The target was an NAD(P)H-binding protein from Peribacillus.

Target sequence: MDKNGAIKLVDAAKKNGIERFVMLSSFGSDNPEQAQEGMRHYLEAKHDADEYLKASELTYTIVRPVTLTNEQAIGKIFADEKVDHTNKSIPRTDVAAVLAQSVIEEKTFNKTFKIFSGTLRIKEALNNI

Starting nanobody binder, numbered sequentially along the chain: EVQLLESGGGLVQPGGSLRLSCAASGRTSNILLMGWFRQAPGKGREFVATIVVEMGITYYGDSVKGRFTISRDNSKNTAYLQMNSLRAEDTAVYYCAAPADLDLGSVADLIYTYWGQGTQVTVSS

Backbone model:
Amino acid sequence: MDKNGAIKLVDAAKKNGIERFVMLSSFGSDNPEQAQEGMRHYLEAKHDADEYLKASELTYTIVRPVTLTNEQAIGKIFADEKVDHTNKSIPRTDVAAVLAQSVIEEKTFNKTFKIFSGTLRIKEALNNI
Amino acid sequence: EVQLLESGGGLVQPGGSLRLSCAASGRTSNILLMGWFRQAPGKGREFVATIVVEMGITYYGDSVKGRFTISRDNSKNTAYLQMNSLRAEDTAVYYCAAPADLDLGSVADLIYTYWGQGTQVTVSS
């Protein structure tokens, strides 16, 4: 989803009285200028959406996954605010579980962090941010 | 496009039970999560429950944990919210929600994109 789509959904959340907002972004959206040329416009759009949400006064969580796969979820991840590079991936259902847990996980409130498959159970990984 | 339709709301006495349904239609094959939210008069929307469709893992807001149960019938694309031990503070419009599709190599920007129109639950003597 691009910046315009994110703006519409953030604005709709505010109109409907939603104060808690969890957004799926992308691993490289913090440094789109470092991306390969084919990815730069995509990551710039993600970056702009991230910044719009951060400025919105919602209690946000922004999750930046690596490449998603259709492999079976294992319920174990790595999560950190500062990861510069990795070749890892993450099953789509593990990402969905991270998004679901983040709604209620106070350690993720007003946080932006990166995820990929790892060794910690999701709740444990999110509590270590 | 996904359409969500809630049903099962109504008037119930304190301590009673009620079961809400959320039927999903349209492009439902990639729905990974289904959730329930509620909004009482003069308050913001509150998270109630979510189910991870494939794994069956459930999450609950603190105010309903132990009293409410979310479940799903995969054959009907329907999520249910069983509400037991109802209290006056459970009075609200209850909304079903689902995120936009995730596909391989793509990243969804928002977790809950599709919303139902809501069903009223009133807990009163």

All structures and shifts in binding were computed predictions, and none was checked by experiment.

The first step was p.Ala108Val in the binder's CDR3. The starting design had no reliable pose, so Ala108 had no assignable contacts. Computed binding went up sharply, and the variant became the baseline. Val108 packed against target Gly5, Ala6 and Leu9, suggesting that a larger nonpolar side chain helped the loop settle on the target.

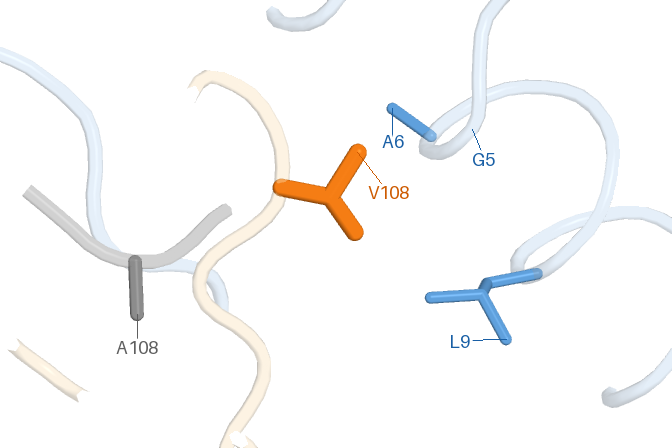
The p.Ala108Val site, with the old binder laid onto the new pose, showing the old side chain in gray, the new one in orange and target Gly5, Ala6 and Leu9 in blue. Each close-up shows one of several predicted models, with close polar atoms joined by dashes; the discussion ignores those that don't recur across predictions.

Next, p.Leu104Tyr and p.Asp109Gly were made together in CDR3. Leu104 had grazed target Tyr42, while Asp109 had formed a salt bridge with target Lys46 and met target Leu24 through packing and a backbone hydrogen bond. The pair scored above the baseline and was kept. Tyr104 found no steady partner, and Gly109 lightly touched target Met1, Leu9 and Phe21 to Met23. The backbone bond to target Leu24 passed to binder Val108, and binder Tyr59 gained a hydrogen bond to target Gln101. Glycine may have let the loop reseat, although neither mutation was tested alone.

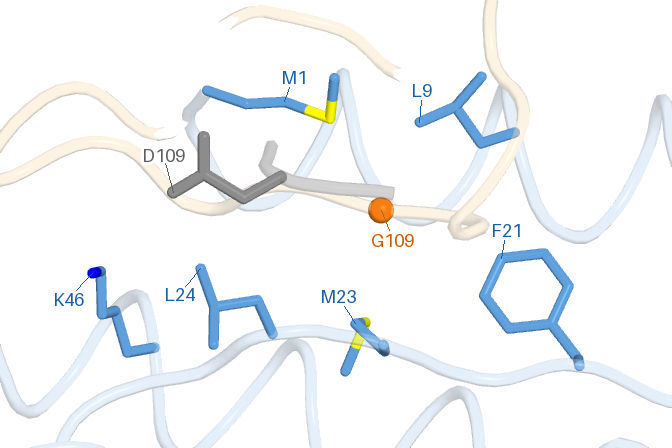
The p.Asp109Gly site with target Met1, Leu9, Phe21, Met23, Leu24 and Lys46.

The following step combined p.Leu33Ile in CDR1 with p.Gly105His in CDR3. Leu33 had rested on target Ala96 and Ala100, and Gly105 had brushed target Tyr42. The combination was predicted to be very harmful and was dropped. Ile33 reached only Ala96, and His105 still made only slight contact with Tyr42. Branching near the backbone may have fitted the target helix poorly, but the histidine could also have been responsible.

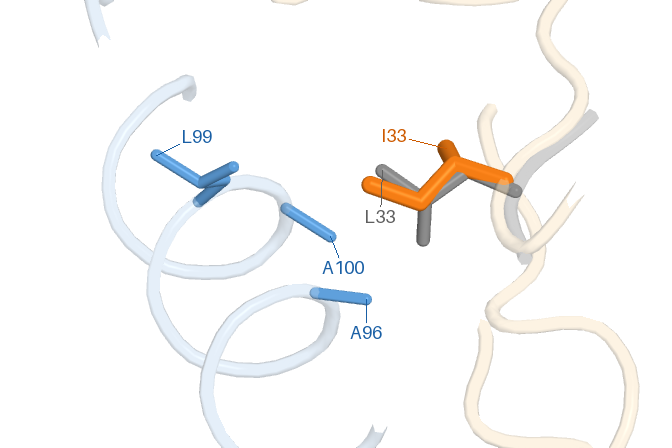
The p.Leu33Ile site with target Ala96, Leu99 and Ala100.

In CDR2, p.Val52Ile enlarged a residue that lay against target Ala97. Computed binding went down steeply, so valine stayed. Ile52 still touched Ala97, but the hydrogen bonds from binder Tyr59 to target Gln101 and from binder Val108 to target Leu24 disappeared. One extra carbon in a tight spot may have displaced the binder.

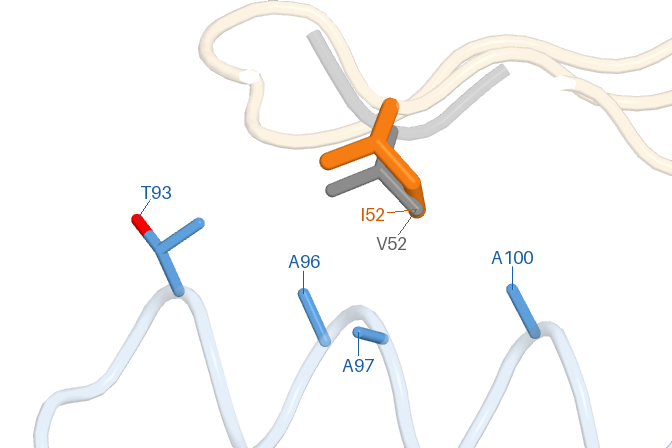
The p.Val52Ile site with target Thr93, Ala96, Ala97 and Ala100.

The mutation p.Leu102Tyr put an aromatic ring in CDR3, where leucine had packed against target Val95 and Ala96. It scored far below the baseline and was discarded. Tyr102 spread over target Leu24, Leu68, Arg92, Ala96 and Leu99, while binder Val108 lost its hold on Leu24. Despite its wider reach, the rigid ring probably suited this largely nonpolar patch less well than leucine.

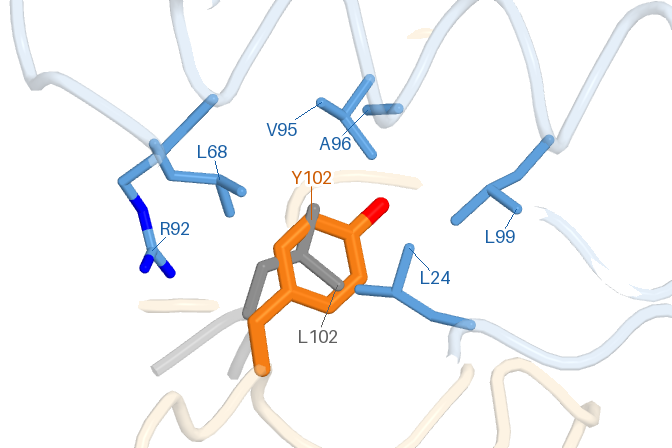
The p.Leu102Tyr site with target Leu24, Leu68, Arg92, Val95, Ala96 and Leu99.

With p.Leu33Asp, an acid replaced the CDR1 leucine that covered target Ala96 and Ala100. This was predicted to be highly harmful, and the baseline stood. The variant could not be placed reliably on the target. A likely cause was the cost of burying a charge against alanines, whose methyl groups cannot replace the water it loses.

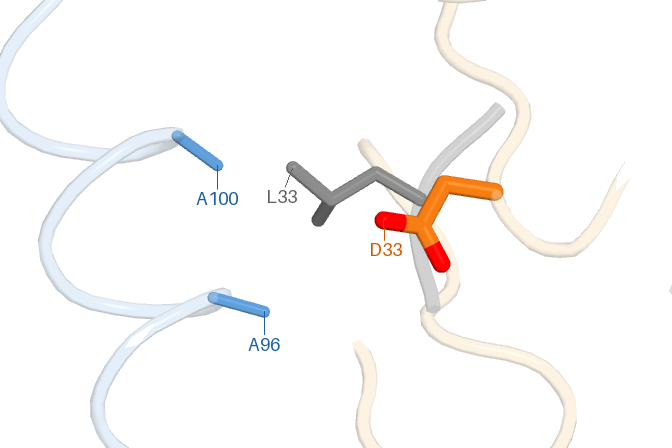
The p.Leu33Asp site with target Ala96 and Ala100.

Then came p.Glu54Tyr in CDR2 with p.Ser106Gly in CDR3. Glu54 had just reached target Thr93, and Ser106 had made a backbone hydrogen bond to target Lys46. Computed binding went far down, and neither mutation was kept. Tyr54 remained marginal at Thr93, while Gly106 lost the bond and only skimmed target Tyr42. Glycine may have loosened this part of the loop, though its effect could not be separated from the tyrosine's.

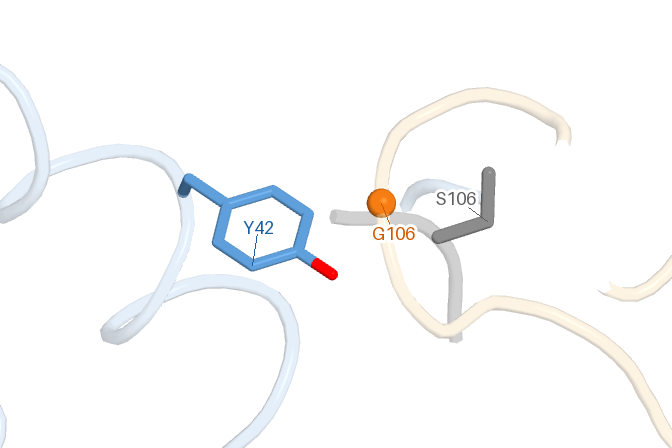
The p.Ser106Gly site with target Tyr42, with the old binder laid onto the new pose.

Another step paired p.Leu102Gly with p.Tyr104Leu in CDR3. Leu102 had contacted target Val95 and Ala96, whereas Tyr104 had no lasting contact. The variant scored far below the baseline and was set aside. Gly102 made a backbone hydrogen bond to target Arg92, and Leu104 met target Leu68, but the hydrogen bonds to target Gln101 and Leu24 were lost. The new contacts apparently could not replace a nonpolar side chain at binder position 102.

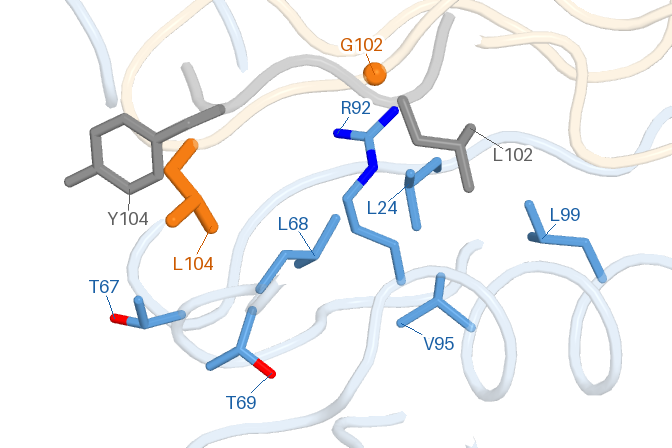
The p.Leu102Gly and p.Tyr104Leu sites with target Leu24, Leu68, Arg92, Val95 and Leu99.

On its own, p.Leu102Ala shortened the same side chain over target Val95 and Ala96 to a methyl group. It was predicted to be very harmful and was not adopted. No dependable pose remained, which supported the idea that leucine's bulk helped anchor CDR3.

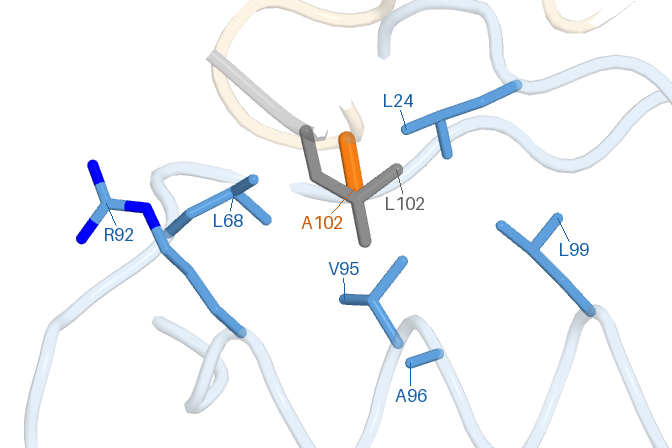
The p.Leu102Ala site with target Leu24, Leu68, Arg92, Val95, Ala96 and Leu99.

The mutation p.Leu102Trp placed the largest side chain at that contact with target Val95 and Ala96. Computed binding went down, though less than with tyrosine or alanine, and leucine was retained. Trp102 kept both contacts and added target Leu24 and Leu99, while binder Val108 parted from Leu24. Since tryptophan fared better than the smaller tyrosine, shape and polarity probably mattered as well as size.

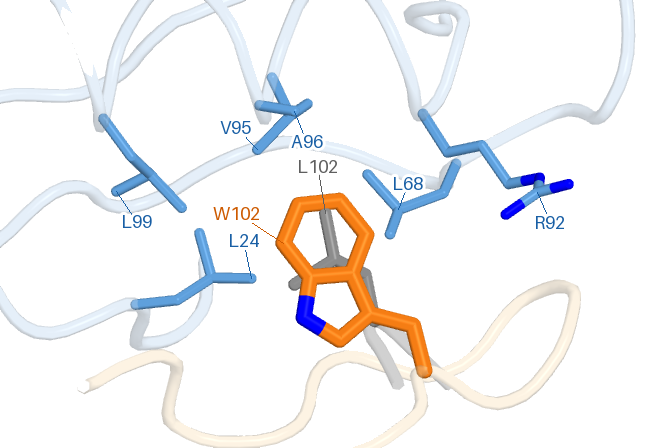
The p.Leu102Trp site with target Leu24, Leu68, Arg92, Val95, Ala96 and Leu99.

Farther along CDR3, p.Val107Glu was joined by p.Gly109Ala. Val107 had leaned on target Met1, and Gly109 had lightly touched target Met1, Leu9 and Phe21 to Met23. The pair was predicted to be harmless but no help, leaving the baseline unchanged. Glu107 hydrogen-bonded to the backbone of target Met1 and Asp2, and Ala109 packed against Leu9 and Phe21. Binder Val108 lost its contacts with target Leu24, so gains and losses may have cancelled.

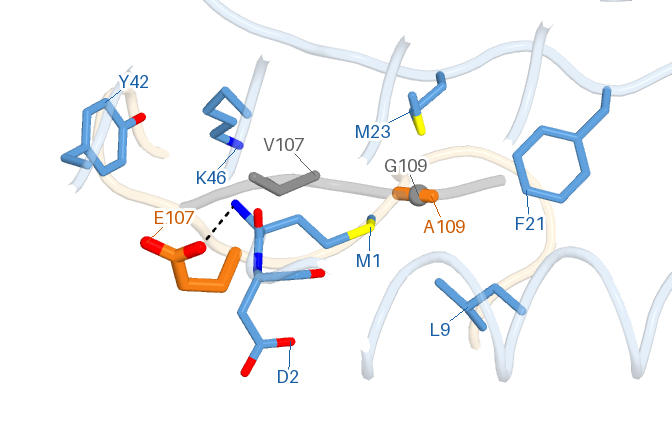
The p.Val107Glu and p.Gly109Ala sites with target Met1, Asp2, Leu9, Phe21 and Met23.

In CDR1, p.Leu32Asp replaced a leucine lying against target Arg92 and Ala96. It scored above the baseline and was carried forward. Asp32 formed a salt bridge with Arg92, as did binder Asp101, and binder Thr50 and Val52 gained packing on target Ala100 and Ala96, respectively. Pairing the arginine's charge was the likely benefit. The backbone bond from binder Val108 to target Leu24 was lost here too, so its loss alone was unlikely to explain the earlier setbacks.

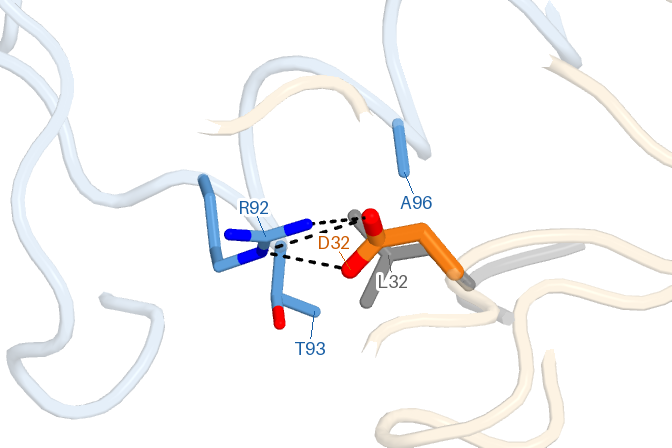
The p.Leu32Asp site with target Arg92, Thr93 and Ala96.

The next step made p.Asp32Asn and p.Val108Ile. In the baseline, Asp32 paired with target Arg92, and Val108 now sat against target Met23. Computed binding went down heavily, and both mutations were rejected. There was no trustworthy pose to inspect. Removing the charge, crowding CDR3 or both could have caused the decline.

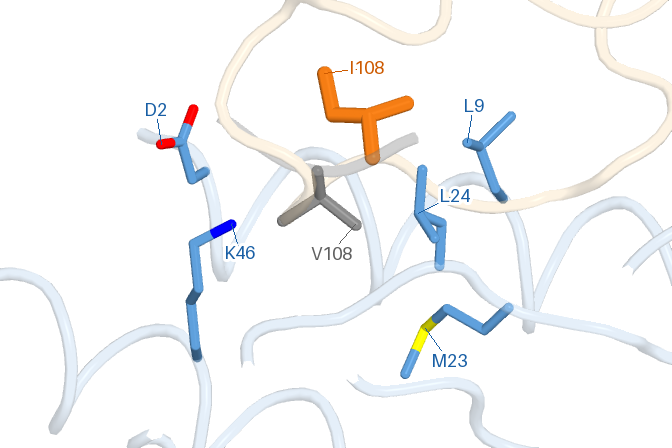
The p.Val108Ile site with target Asp2, Leu9, Met23, Leu24 and Lys46.

In CDR2, p.Tyr59Phe removed the hydroxyl from a residue that packed against target Ala100, Gln101 and Ile104 and hydrogen-bonded to Gln101. The variant scored about level with the baseline, which kept its tyrosine. Phe59 preserved the packing without the bond, suggesting that the ring supplied most of this position's value.

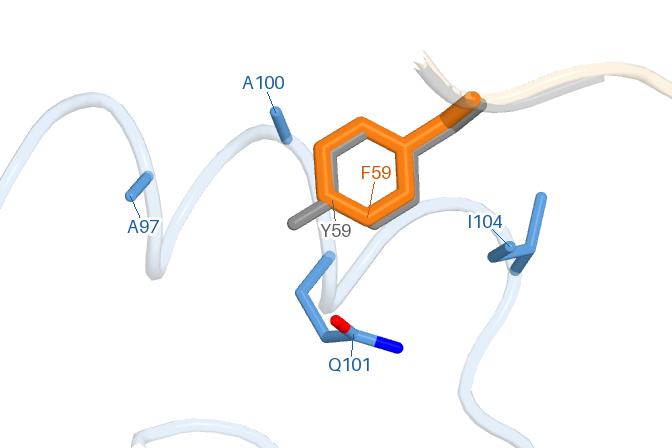
The p.Tyr59Phe site with target Ala97, Ala100, Gln101 and Ile104.

The mutations p.Met55Ile in CDR2 and p.Asp103Asn in CDR3 were tried together. Met55 had touched target Ala73 and Thr93, and Asp103 had packed against target Arg92 and formed a salt bridge with it. The pair was predicted to be helpful and entered the baseline. Ile55 kept only the Thr93 contact, and Asn103 lay against target Leu68. With binder Asp32 and Asp101 already at the arginine, another acid may have been dispensable. The contacts did not clearly explain the gain, and neither mutation could be credited alone.

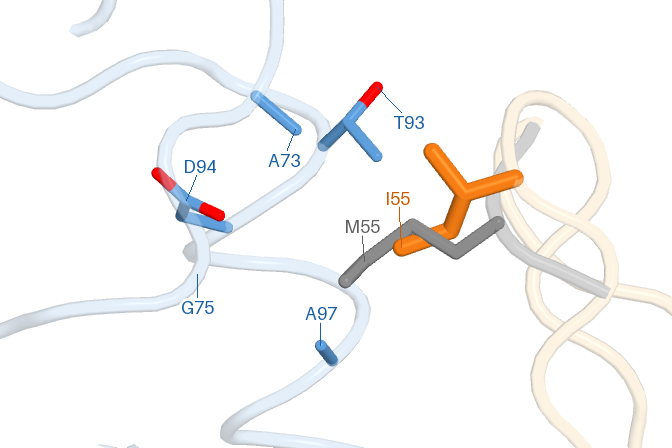
The p.Met55Ile site with target Ala73, Gly75, Thr93, Asp94 and Ala97.

With p.Asp32Tyr, an aromatic residue replaced the CDR1 acid paired with target Arg92. Computed binding went down, and aspartate stayed. Tyr32 packed against the arginine, but binder Asp101 also lost its salt bridge, and binder Leu102 left target Leu24 and Leu99. As with the original leucine at position 32, packing on Arg92 seemed to be worth less than complementing its charge.

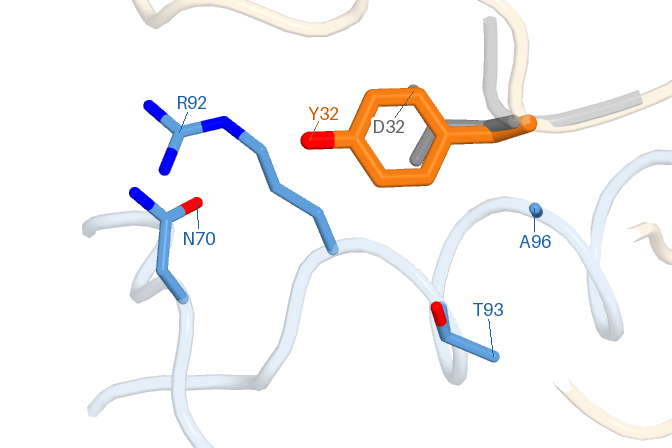
The p.Asp32Tyr site with target Asn70, Arg92, Thr93 and Ala96.

The mutation p.Tyr59Asp exchanged the CDR2 ring resting on target Ala100, Gln101 and Ile104 for a short acid. It scored far below the baseline and was abandoned. The binder no longer had a well-defined pose. Given that phenylalanine had been tolerated, the likely problem was the loss of the ring, the arrival of a charge at a mostly nonpolar surface, or both.

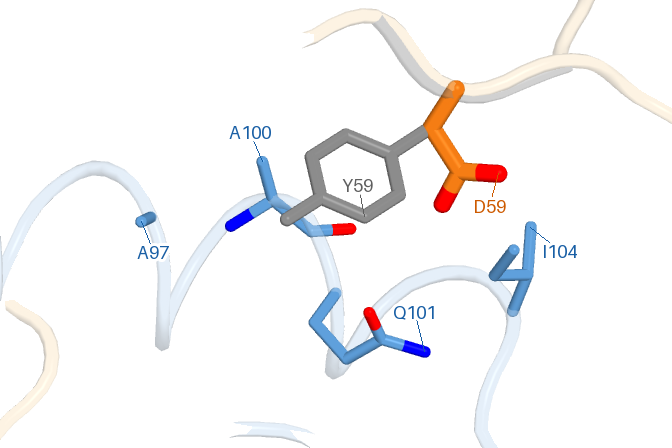
The p.Tyr59Asp site with target Ala97, Ala100, Gln101 and Ile104, with the variant laid onto the earlier design's pose.

A further step coupled p.Leu33Gly in CDR1 with p.Leu110His in CDR3. Leu33 had packed against target Ala96, and Leu110 against target Leu9. Together the mutations were predicted to be very harmful, and the baseline held. No reliable pose emerged. Each removed a nonpolar side chain from the interface, so either or both could have been the cause.

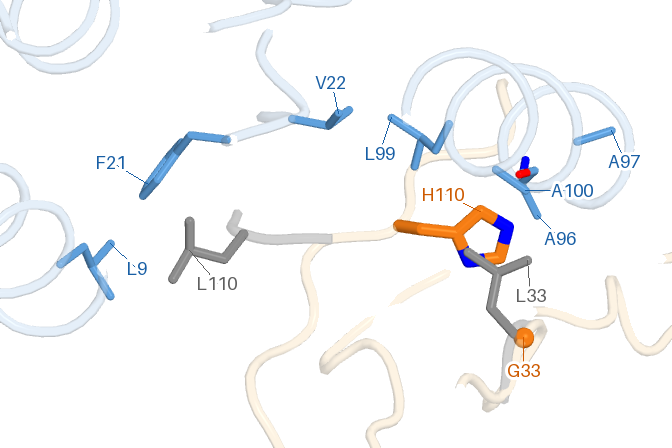
The p.Leu33Gly and p.Leu110His sites with target Leu9, Phe21, Val22, Ala96 and Ala100, with the variant laid onto the earlier design's pose.

The best design overall carried p.Leu32Asp, p.Met55Ile, p.Asp103Asn, p.Leu104Tyr, p.Ala108Val and p.Asp109Gly. It scored far above the start and had a confidently predicted interface.

Final sequence: EVQLLESGGGLVQPGGSLRLSCAASGRTSNIDLMGWFRQAPGKGREFVATIVVEIGITYYGDSVKGRFTISRDNSKNTAYLQMNSLRAEDTAVYYCAAPADLNYGSVVGLIYTYWGQGTQVTVSS

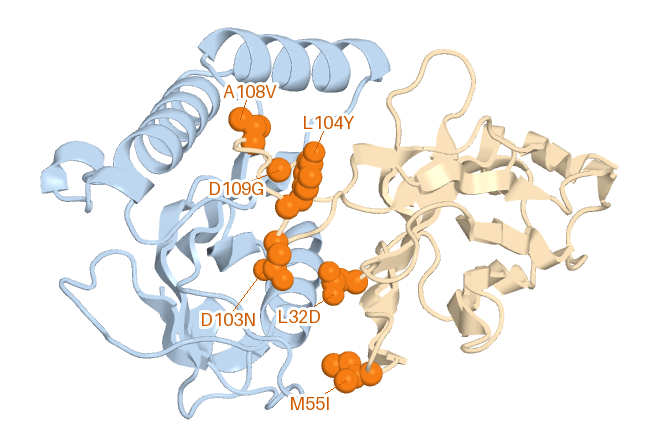
The whole final complex, with the target in pale blue, the binder in pale orange and the side chains that differ from the start as orange spheres.

The predictions favored a binder that covered the target helix from Ala96 to Ile104 with closely fitting, largely nonpolar side chains: leucine at binder positions 33 and 102, valine at 52, and tyrosine or phenylalanine at 59. Beside that patch, they favored negative charge at target Arg92, supplied by binder Asp32 and Asp101, while position 103 could be neutral. In CDR3, they preferred valine to alanine at 108, and a small residue, glycine or alanine, was accommodated at 109.

The best design also kept binder Leu110 on target Leu9, binder Glu54 and Ile55 on target Thr93, and the backbone bond from binder Ser106 to target Lys46, although these positions were changed only in paired mutations. Its framework residues Gln39, Arg45 and Trp115 met the target stretch from Asn16 to Ile18, and binder Phe47 met target Val103 and Ile104, but none of these was varied.

The predictions disfavored acids at binder positions 33 and 59, isoleucine at 52, small or aromatic residues at 102, and loss of the charge at 32. Extra contacts alone did not ensure higher computed binding, which appeared to depend more on side chains of suitable shape and charge.